# Fitting a nanobody to an archaeal cytoskeletal protein

A site that mixes exposed hydrophobic side chains with acids and bases poses a chemical problem: a binder must cover the greasy surface without stripping water from charges it cannot partner. Here the site lies on a polymer-forming cytoskeletal protein from Archaeoglobaceae, and the binder is a nanobody. All structures and outcomes below are computed predictions, not measurements.

Target sequence, possibly one domain of the protein: MKKYRLSRDRKTLIVAKDSIVDKHLRFEGSILAGIMATFWGNVEAKEVRLAGRNFVGGDIICKRAIVGPKTEFGRIVASGNVVIFPKCKGRYVQADSVIIKEGCVIGAVRANRIIIDGLAKIGQLEGGKIIASREL

Starting nanobody: EVQLVESGGGVVQPGGSLRLSCAASGFSVSDHHMYWYRQAAGIERELIAAIAYTGRITYVDSVKGRFTISRDNSENTMYLQMNSLRAEDTGLYYCATRIEIGRRITRAYWGQGTLVTVSS

Modelled complex:
Amino acid sequence: MKKYRLSRDRKTLIVAKDSIVDKHLRFEGSILAGIMATFWGNVEAKEVRLAGRNFVGGDIICKRAIVGPKTEFGRIVASGNVVIFPKCKGRYVQADSVIIKEGCVIGAVRANRIIIDGLAKIGQLEGGKIIASREL
Amino acid sequence: EVQLVESGGGVVQPGGSLRLSCAASGFSVSDHHMYWYRQAAGIERELIAAIAYTGRITYVDSVKGRFTISRDNSENTMYLQMNSLRAEDTGLYYCATRIEIGRRITRAYWGQGTLVTVSS
């Protein structure tokens, strides 16, 4: 089974579901990771999109990231926007803007704008504007 | 000084078992991802199993159900229990880790390897 597939326009690297990536991964463009793909080094790209139930043991370094549900990550260092879907677990997020969904557990978050959509456990928050939303 | 020393390799019949050990020094096995790789003759090293500092474990498909990775933090040692061994498991087995040594710089550390030979 092929671990990597390059889009026709060569701007997107697709990592197949269930893949194990044991080396650092860097791509000039977008990385799309299938369900349950695991990354044991760093992941660096302009955009990183993880479908869910992923593991990233190294740093995610990007402009933008979408972190699918039930993903475990180490550190995310983004220059732009990060969206973290429900029930993710991670150590650190740095971004311009971060949206954190229900059930996440994150050690520290640093961003200019932080939106917490639901109940989440965040050890340290540092931001210029922090908006927490609650259920009705 | 970071060191990794593998042991437990040997000659075994197909279907047999071996337990490999990776004794670590200069760092704690509980603080880093730890890896088992193997290298058959004429082939690049391949990852076969890994254990994250969090305890999350991953195996490649060719060893799932036959190999078990574990660690003993008090002995600072990682293990690989290998059951139902096959001829294609023959090779040099390495433990490895990656340790951050500077700003976003990691260094890989490898043991010397321990030889596993599966033959009748």

Numbering is sequential along each chain and follows no antibody scheme. The target's loops present the aromatic W40 and F55, the acidic D22, D59 and E72, and the basic R91, while its strands supply I61, R75 and V77. Each mutant is compared with the parent, the best design so far.

## 1. T58F

T58, in the nanobody's CDR2 loop, rests against target I20 and W40. With T58F applied, predicted binding is greatly reduced. No reliable pose emerges, but a phenyl ring is probably too large for the space that threonine fills. T58 stays.

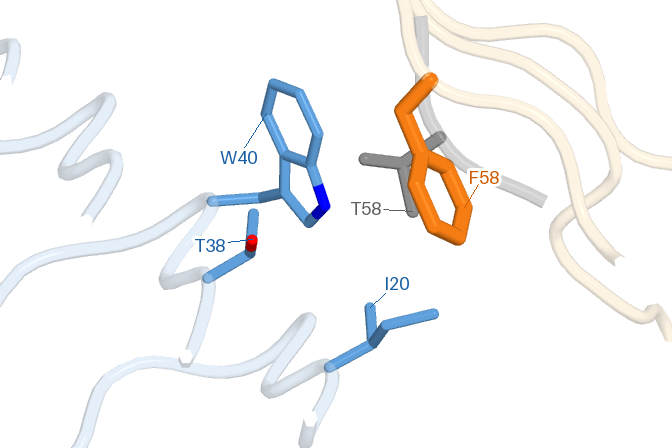
T58F beside target I20, T38 and W40, with the old side chain gray, the new one orange and target residues blue. Only one of the repeated predictions is pictured each time, with dashes for its possible hydrogen bonds; the description keeps to bonds found in a majority of the models.

## 2. R56G

R56 in CDR2 lies against target F55 and forms a salt bridge with E72. Following R56G, the modelled complex is far less stable, and its geometry is uncertain. Glycine leaves no side chain to cover F55 and may also loosen the loop. The parent is unchanged.

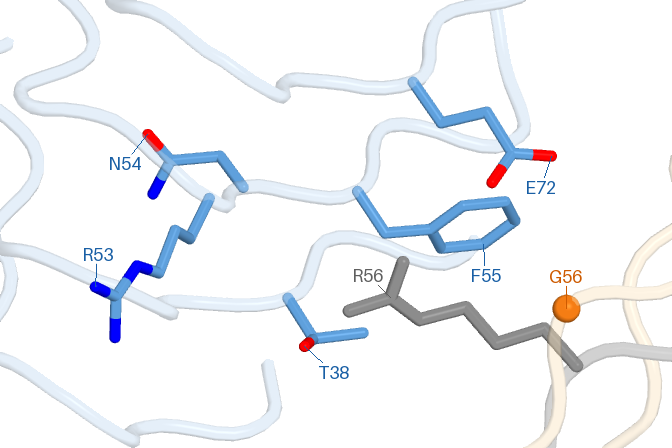
R56G near target T38, F55 and E72.

## 3. T54S

T54 in CDR2 both touches target E72 and hydrogen-bonds to it. When you put T54S into the binder, predicted affinity falls steeply, with no dependable placement on the target. Serine keeps the hydroxyl, so the missing methyl may matter for packing or for orienting that hydroxyl. T54 is kept.

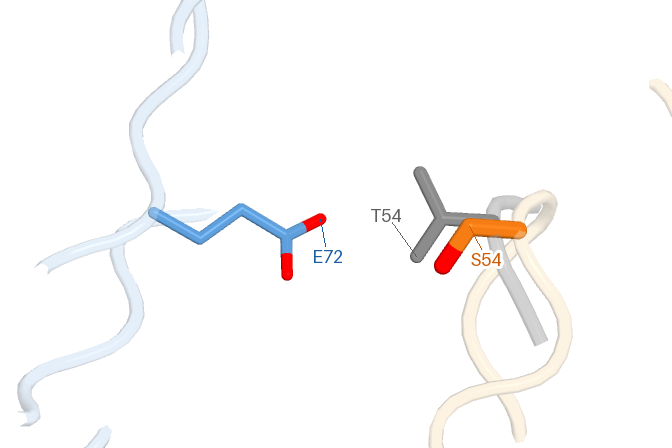
T54S, overlaid on the parent's pose, beside target E72.

## 4. T106P

T106 in CDR3 hydrogen-bonds to target H24. For T106P, the predicted outcome is a large loss of affinity. The new contacts cannot be trusted, but proline lacks a hydroxyl and restricts the backbone, which could distort CDR3. The starting design remains the parent.

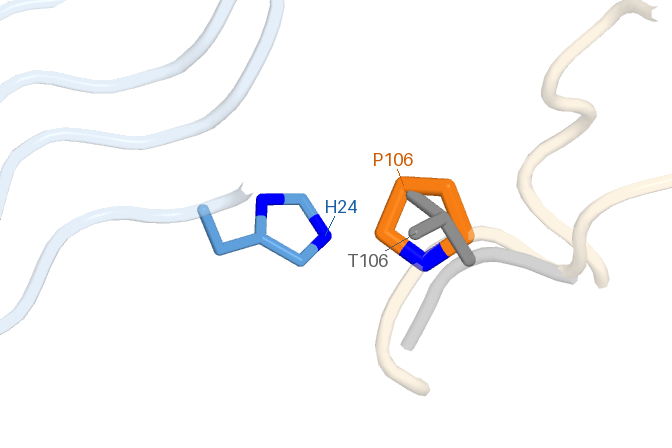
T106P, overlaid on the parent's pose, beside target H24.

## 5. R56F

R56F places a ring where the binder's arginine meets target F55 and E72. Assessed against the parent, this mutant is predicted to bind more strongly. F56 lies against target T38, W40 and F55. The salt bridge to E72 goes, as does one between binder E100 and target R75, so broader hydrophobic contact appears to outweigh both. R56F is carried forward.

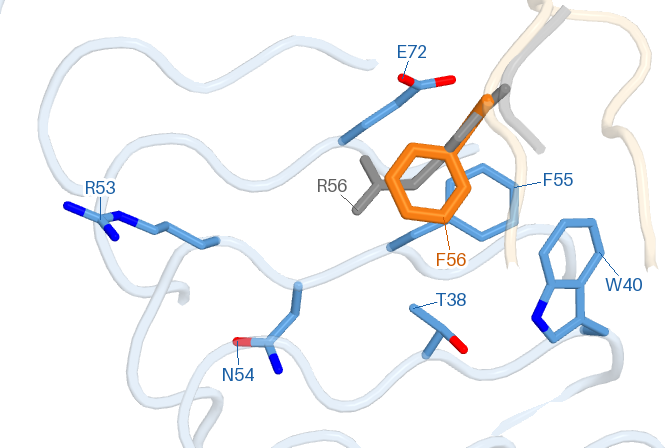
R56F among target T38, W40, F55 and E72.

## 6. Y35A

Y35A shortens a CDR1 side chain that leans on target W40. The direction of predicted binding is upward. A35 makes no lasting target contact, while the hydrogen bond from binder T106 to target H24 reappears. The local contacts do not explain the gain, though less bulk may let neighbouring residues settle. Y35A joins R56F in the parent.

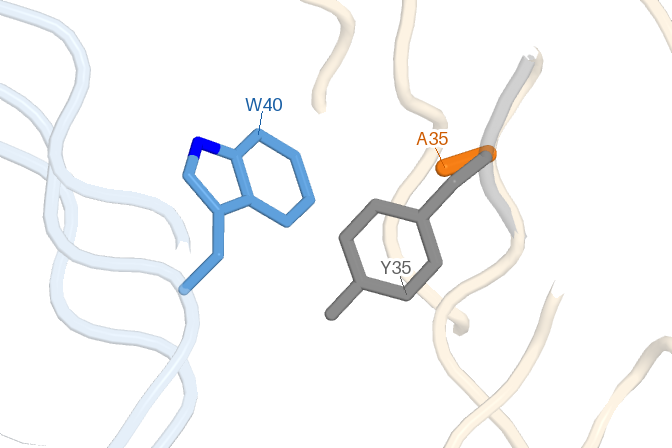
Y35A next to target W40.

## 7. Y53R

Y53 in CDR2 lies along target R91 and hydrogen-bonds to it. With Y53R applied, binding is expected to weaken. The new arginine brings its positive charge close to R91, probably turning a favorable contact into a repulsive one. The parent keeps Y53.

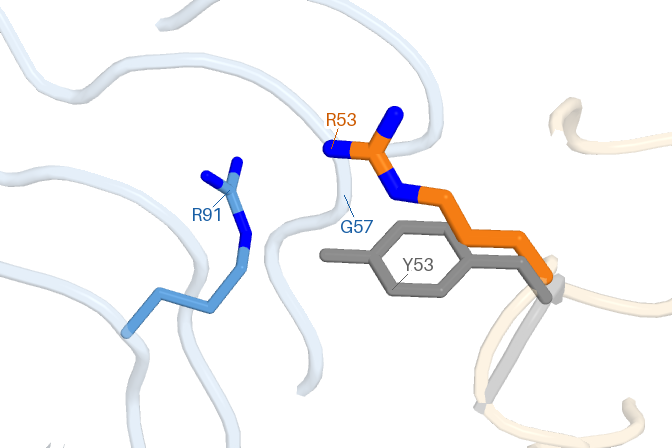
Y53R near target G57 and R91.

## 8. R104F

R104 in CDR3 touches target I61. Following R104F, the complex is predicted to be more stable. F104 covers target D59, I61 and V77, and its backbone hydrogen-bonds to N42. A neutral ring likely suits the aliphatic I61 and V77 better than a charged group does, even though binder E100 now approaches the similarly charged target D59. The parent becomes Y35A+R56F+R104F.

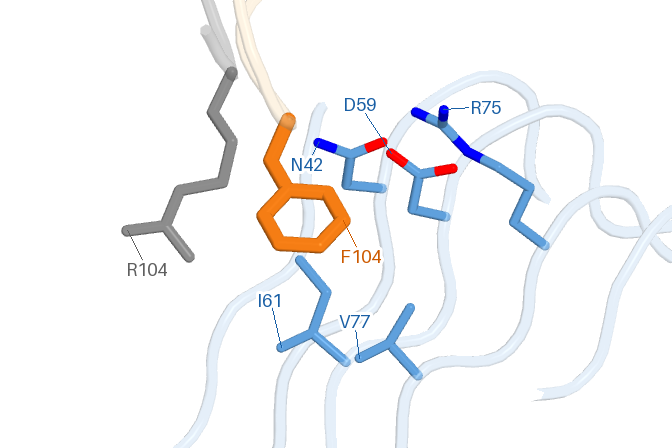
R104F with target N42, D59, I61 and V77.

## 9. F104L

Binder F104 spans target D59, I61 and V77, with a backbone hydrogen bond to N42. When you put F104L into the binder, computed affinity drops sharply. Leucine still reaches D59 and I61 but loses V77 and the hydrogen bond. Hydrophobicity alone seems insufficient without the ring's reach and shape, and F104 stays.

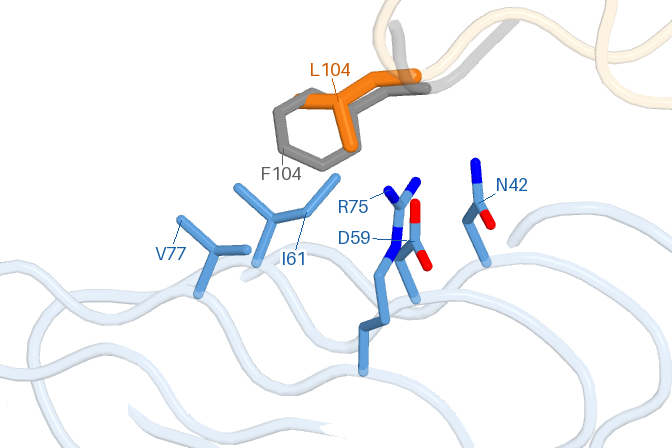
F104L with target N42, D59, I61 and V77.

## 10. Y53L

Binder Y53 hydrogen-bonds to target R91 in the parent. The predicted outcome of Y53L is a large loss of affinity, without a well-defined complex. Leucine adds no repelling charge, which suggests that tyrosine's hydroxyl or ring makes a contribution of its own. Y53 is retained.

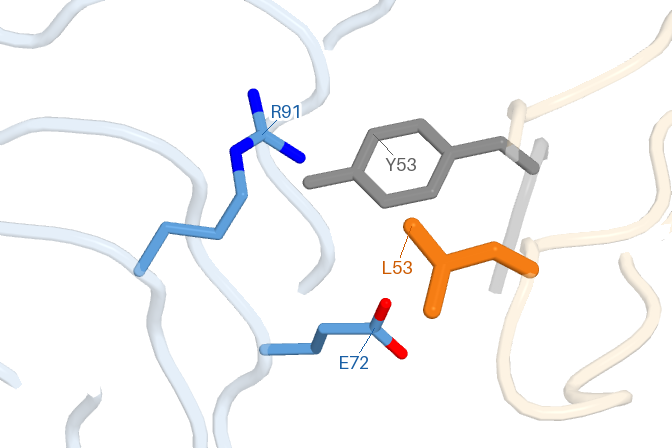
Y53L near target E72 and R91.

## 11. E100R

In the current parent, E100 of CDR3 again forms a salt bridge with target R75, but it also sits near the acidic D59. When E100R is assessed, the mutant is predicted to bind more strongly than the parent.

R100 pairs with D59, although it lies near the positive target residues R75 and R91. Elsewhere, binder R98 now touches target H24, and the backbone of binder R103 hydrogen-bonds to target R75. The new charge pair and these added contacts apparently outweigh the repulsion. E100R is carried forward.

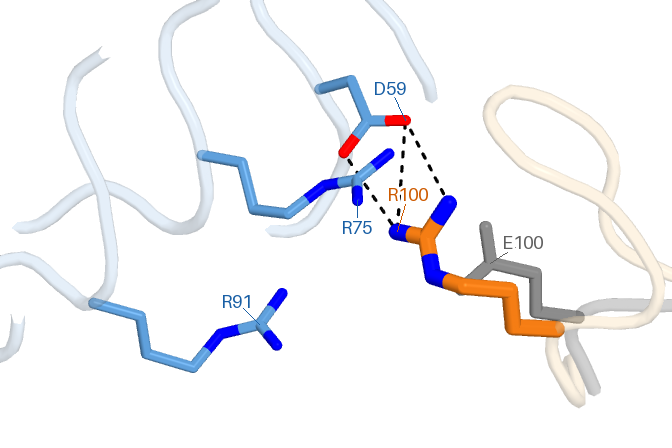
E100R among target D59, R75 and R91.

## 12. R98A

R98 in CDR3 hydrogen-bonds to the target backbone at D22 and W40 and rests on H24. With R98A, predicted binding heads steeply downward. No convincing pose is found, plausibly because alanine cannot tie CDR3 to those two stretches of backbone. R98 stays.

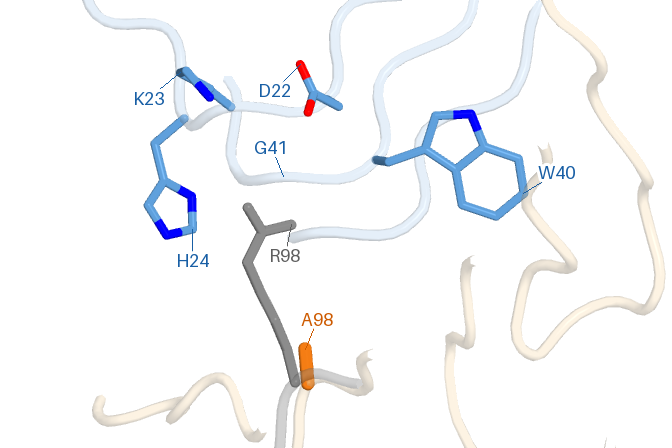
R98A, overlaid on the parent's pose, near target D22, H24 and W40.

## 13. R100K

Binder R100 pairs with target D59, close to R75 and R91. With R100K applied, modelled binding is reduced. Lysine remains near R75 but makes no salt bridge to D59, and binder R98 loses its contact with target H24. Arginine's longer reach and forked tip probably matter as well as its charge. The parent keeps R100.

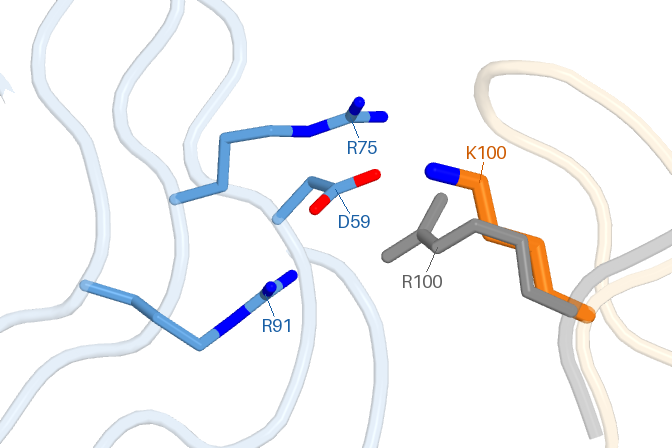
R100K among target D59, R75 and R91.

## 14. F56Y

Binder F56 sits against target T38, W40 and F55. Following F56Y, the computed complex is less stable. Tyrosine touches the same residues, so the local contacts offer no clear explanation. Its hydroxyl may be costly to bury or may shift the binder, whose R98 no longer rests on target H24. F56 is retained.

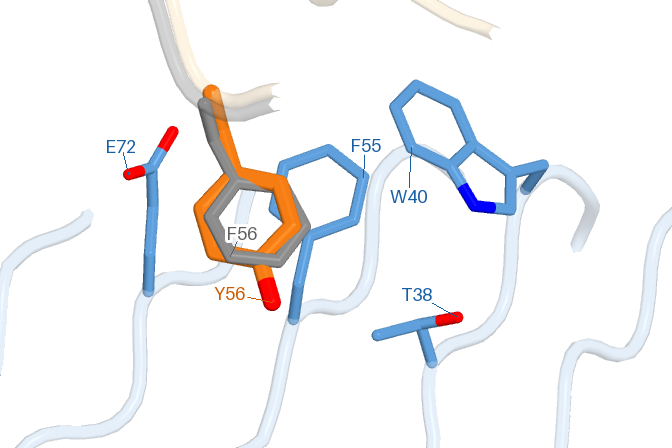
F56Y beside target T38, W40 and F55.

## 15. F104M

The ring of binder F104 covers target D59, I61 and V77, while its backbone bonds to N42. When you put F104M into the binder, predicted affinity falls a long way, and the pose becomes unreliable. Like leucine, flexible methionine is hydrophobic but lacks the broad, flat face that this patch seems to prefer. The parent stands.

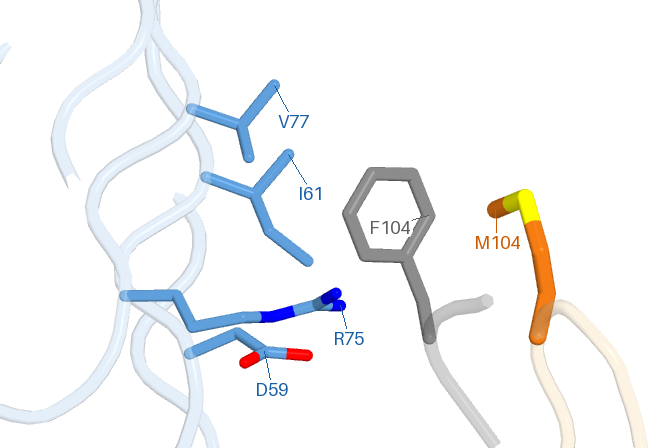
F104M, overlaid on the parent's pose, near target D59, I61 and V77.

## 16. R98Y

Binder R98 touches target H24 and links the backbones of D22 and W40. For R98Y, the predicted outcome is a severe loss of affinity, with no trustworthy pose to inspect. Taken with R98A, this suggests that the position needs arginine's array of hydrogen-bond donors, which bulk cannot replace. R98 is kept.

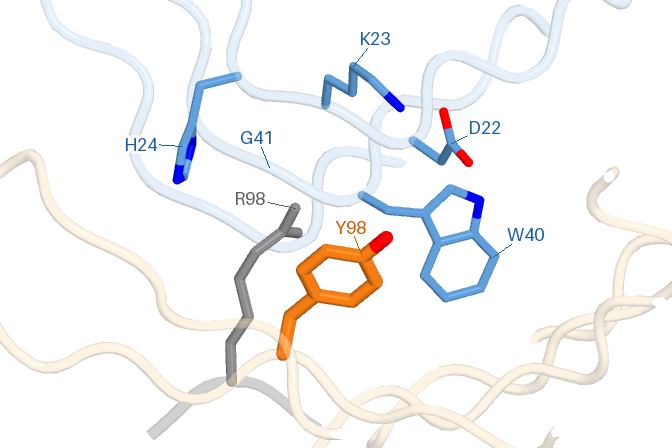
R98Y near target D22, H24 and W40.

## 17. R100Q

R100Q puts a neutral amide where the binder's arginine pairs with target D59, near R75 and R91. On assessment, the mutant is predicted to bind far less strongly than the parent. Q100 only grazes R75, and binder R98 loses contact with target H24. Relieving the repulsion apparently cannot make up for losing the salt bridge, and R100 stays.

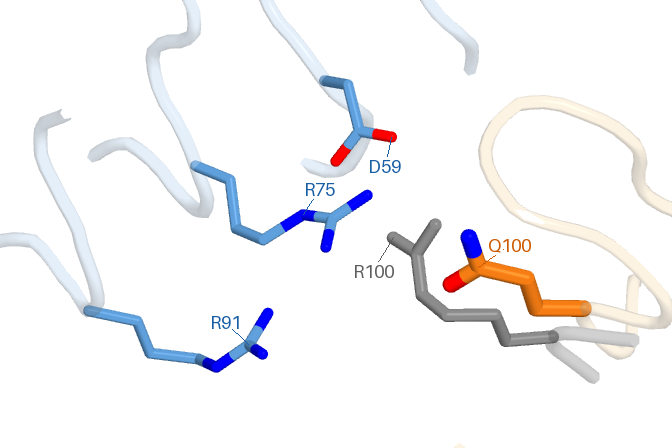
R100Q among target D59, R75 and R91.

## What this target wants from a binder

The best design overall is Y35A+R56F+E100R+R104F. It is predicted to bind far better than the starting nanobody, and its interface is modelled with confidence.

Final sequence: EVQLVESGGGVVQPGGSLRLSCAASGFSVSDHHMAWYRQAAGIERELIAAIAYTGFITYVDSVKGRFTISRDNSENTMYLQMNSLRAEDTGLYYCATRIRIGRFITRAYWGQGTLVTVSS

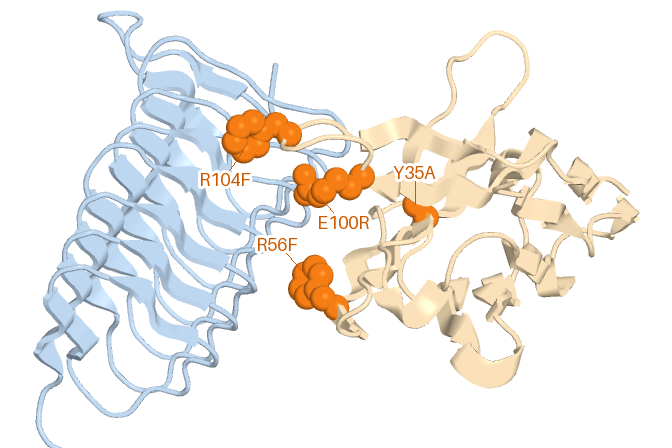
The final complex, with the target pale blue, the binder pale orange and the side chains that differ from the start as orange spheres.

The predictions favor phenylalanine on both hydrophobic patches: binder F56 against target T38, W40 and F55, and binder F104 across I61 and V77. Binder H33, A50, A52 and T58 complete the cover around W40, and alanine is preferred to tyrosine at position 35.

Among polar contacts, they favor arginine at binder position 98 to hold the target backbone, and at 100 to pair with target D59. They also favor keeping binder Y53 against target R91 and binder T54 against target E72. Framework residues Y37 and L47 meet target D22, although no mutant tests them.

In the binder, the predictions argue against a bulky ring at 58, glycine or tyrosine at 56, leucine or methionine at 104, and proline at 106. They also disfavor arginine or leucine at 53, alanine or tyrosine at 98, and glutamine at 100. Even the conservative T54S and R100K lose predicted affinity, so shape and hydrogen-bond geometry appear to matter here alongside charge and hydrophobicity.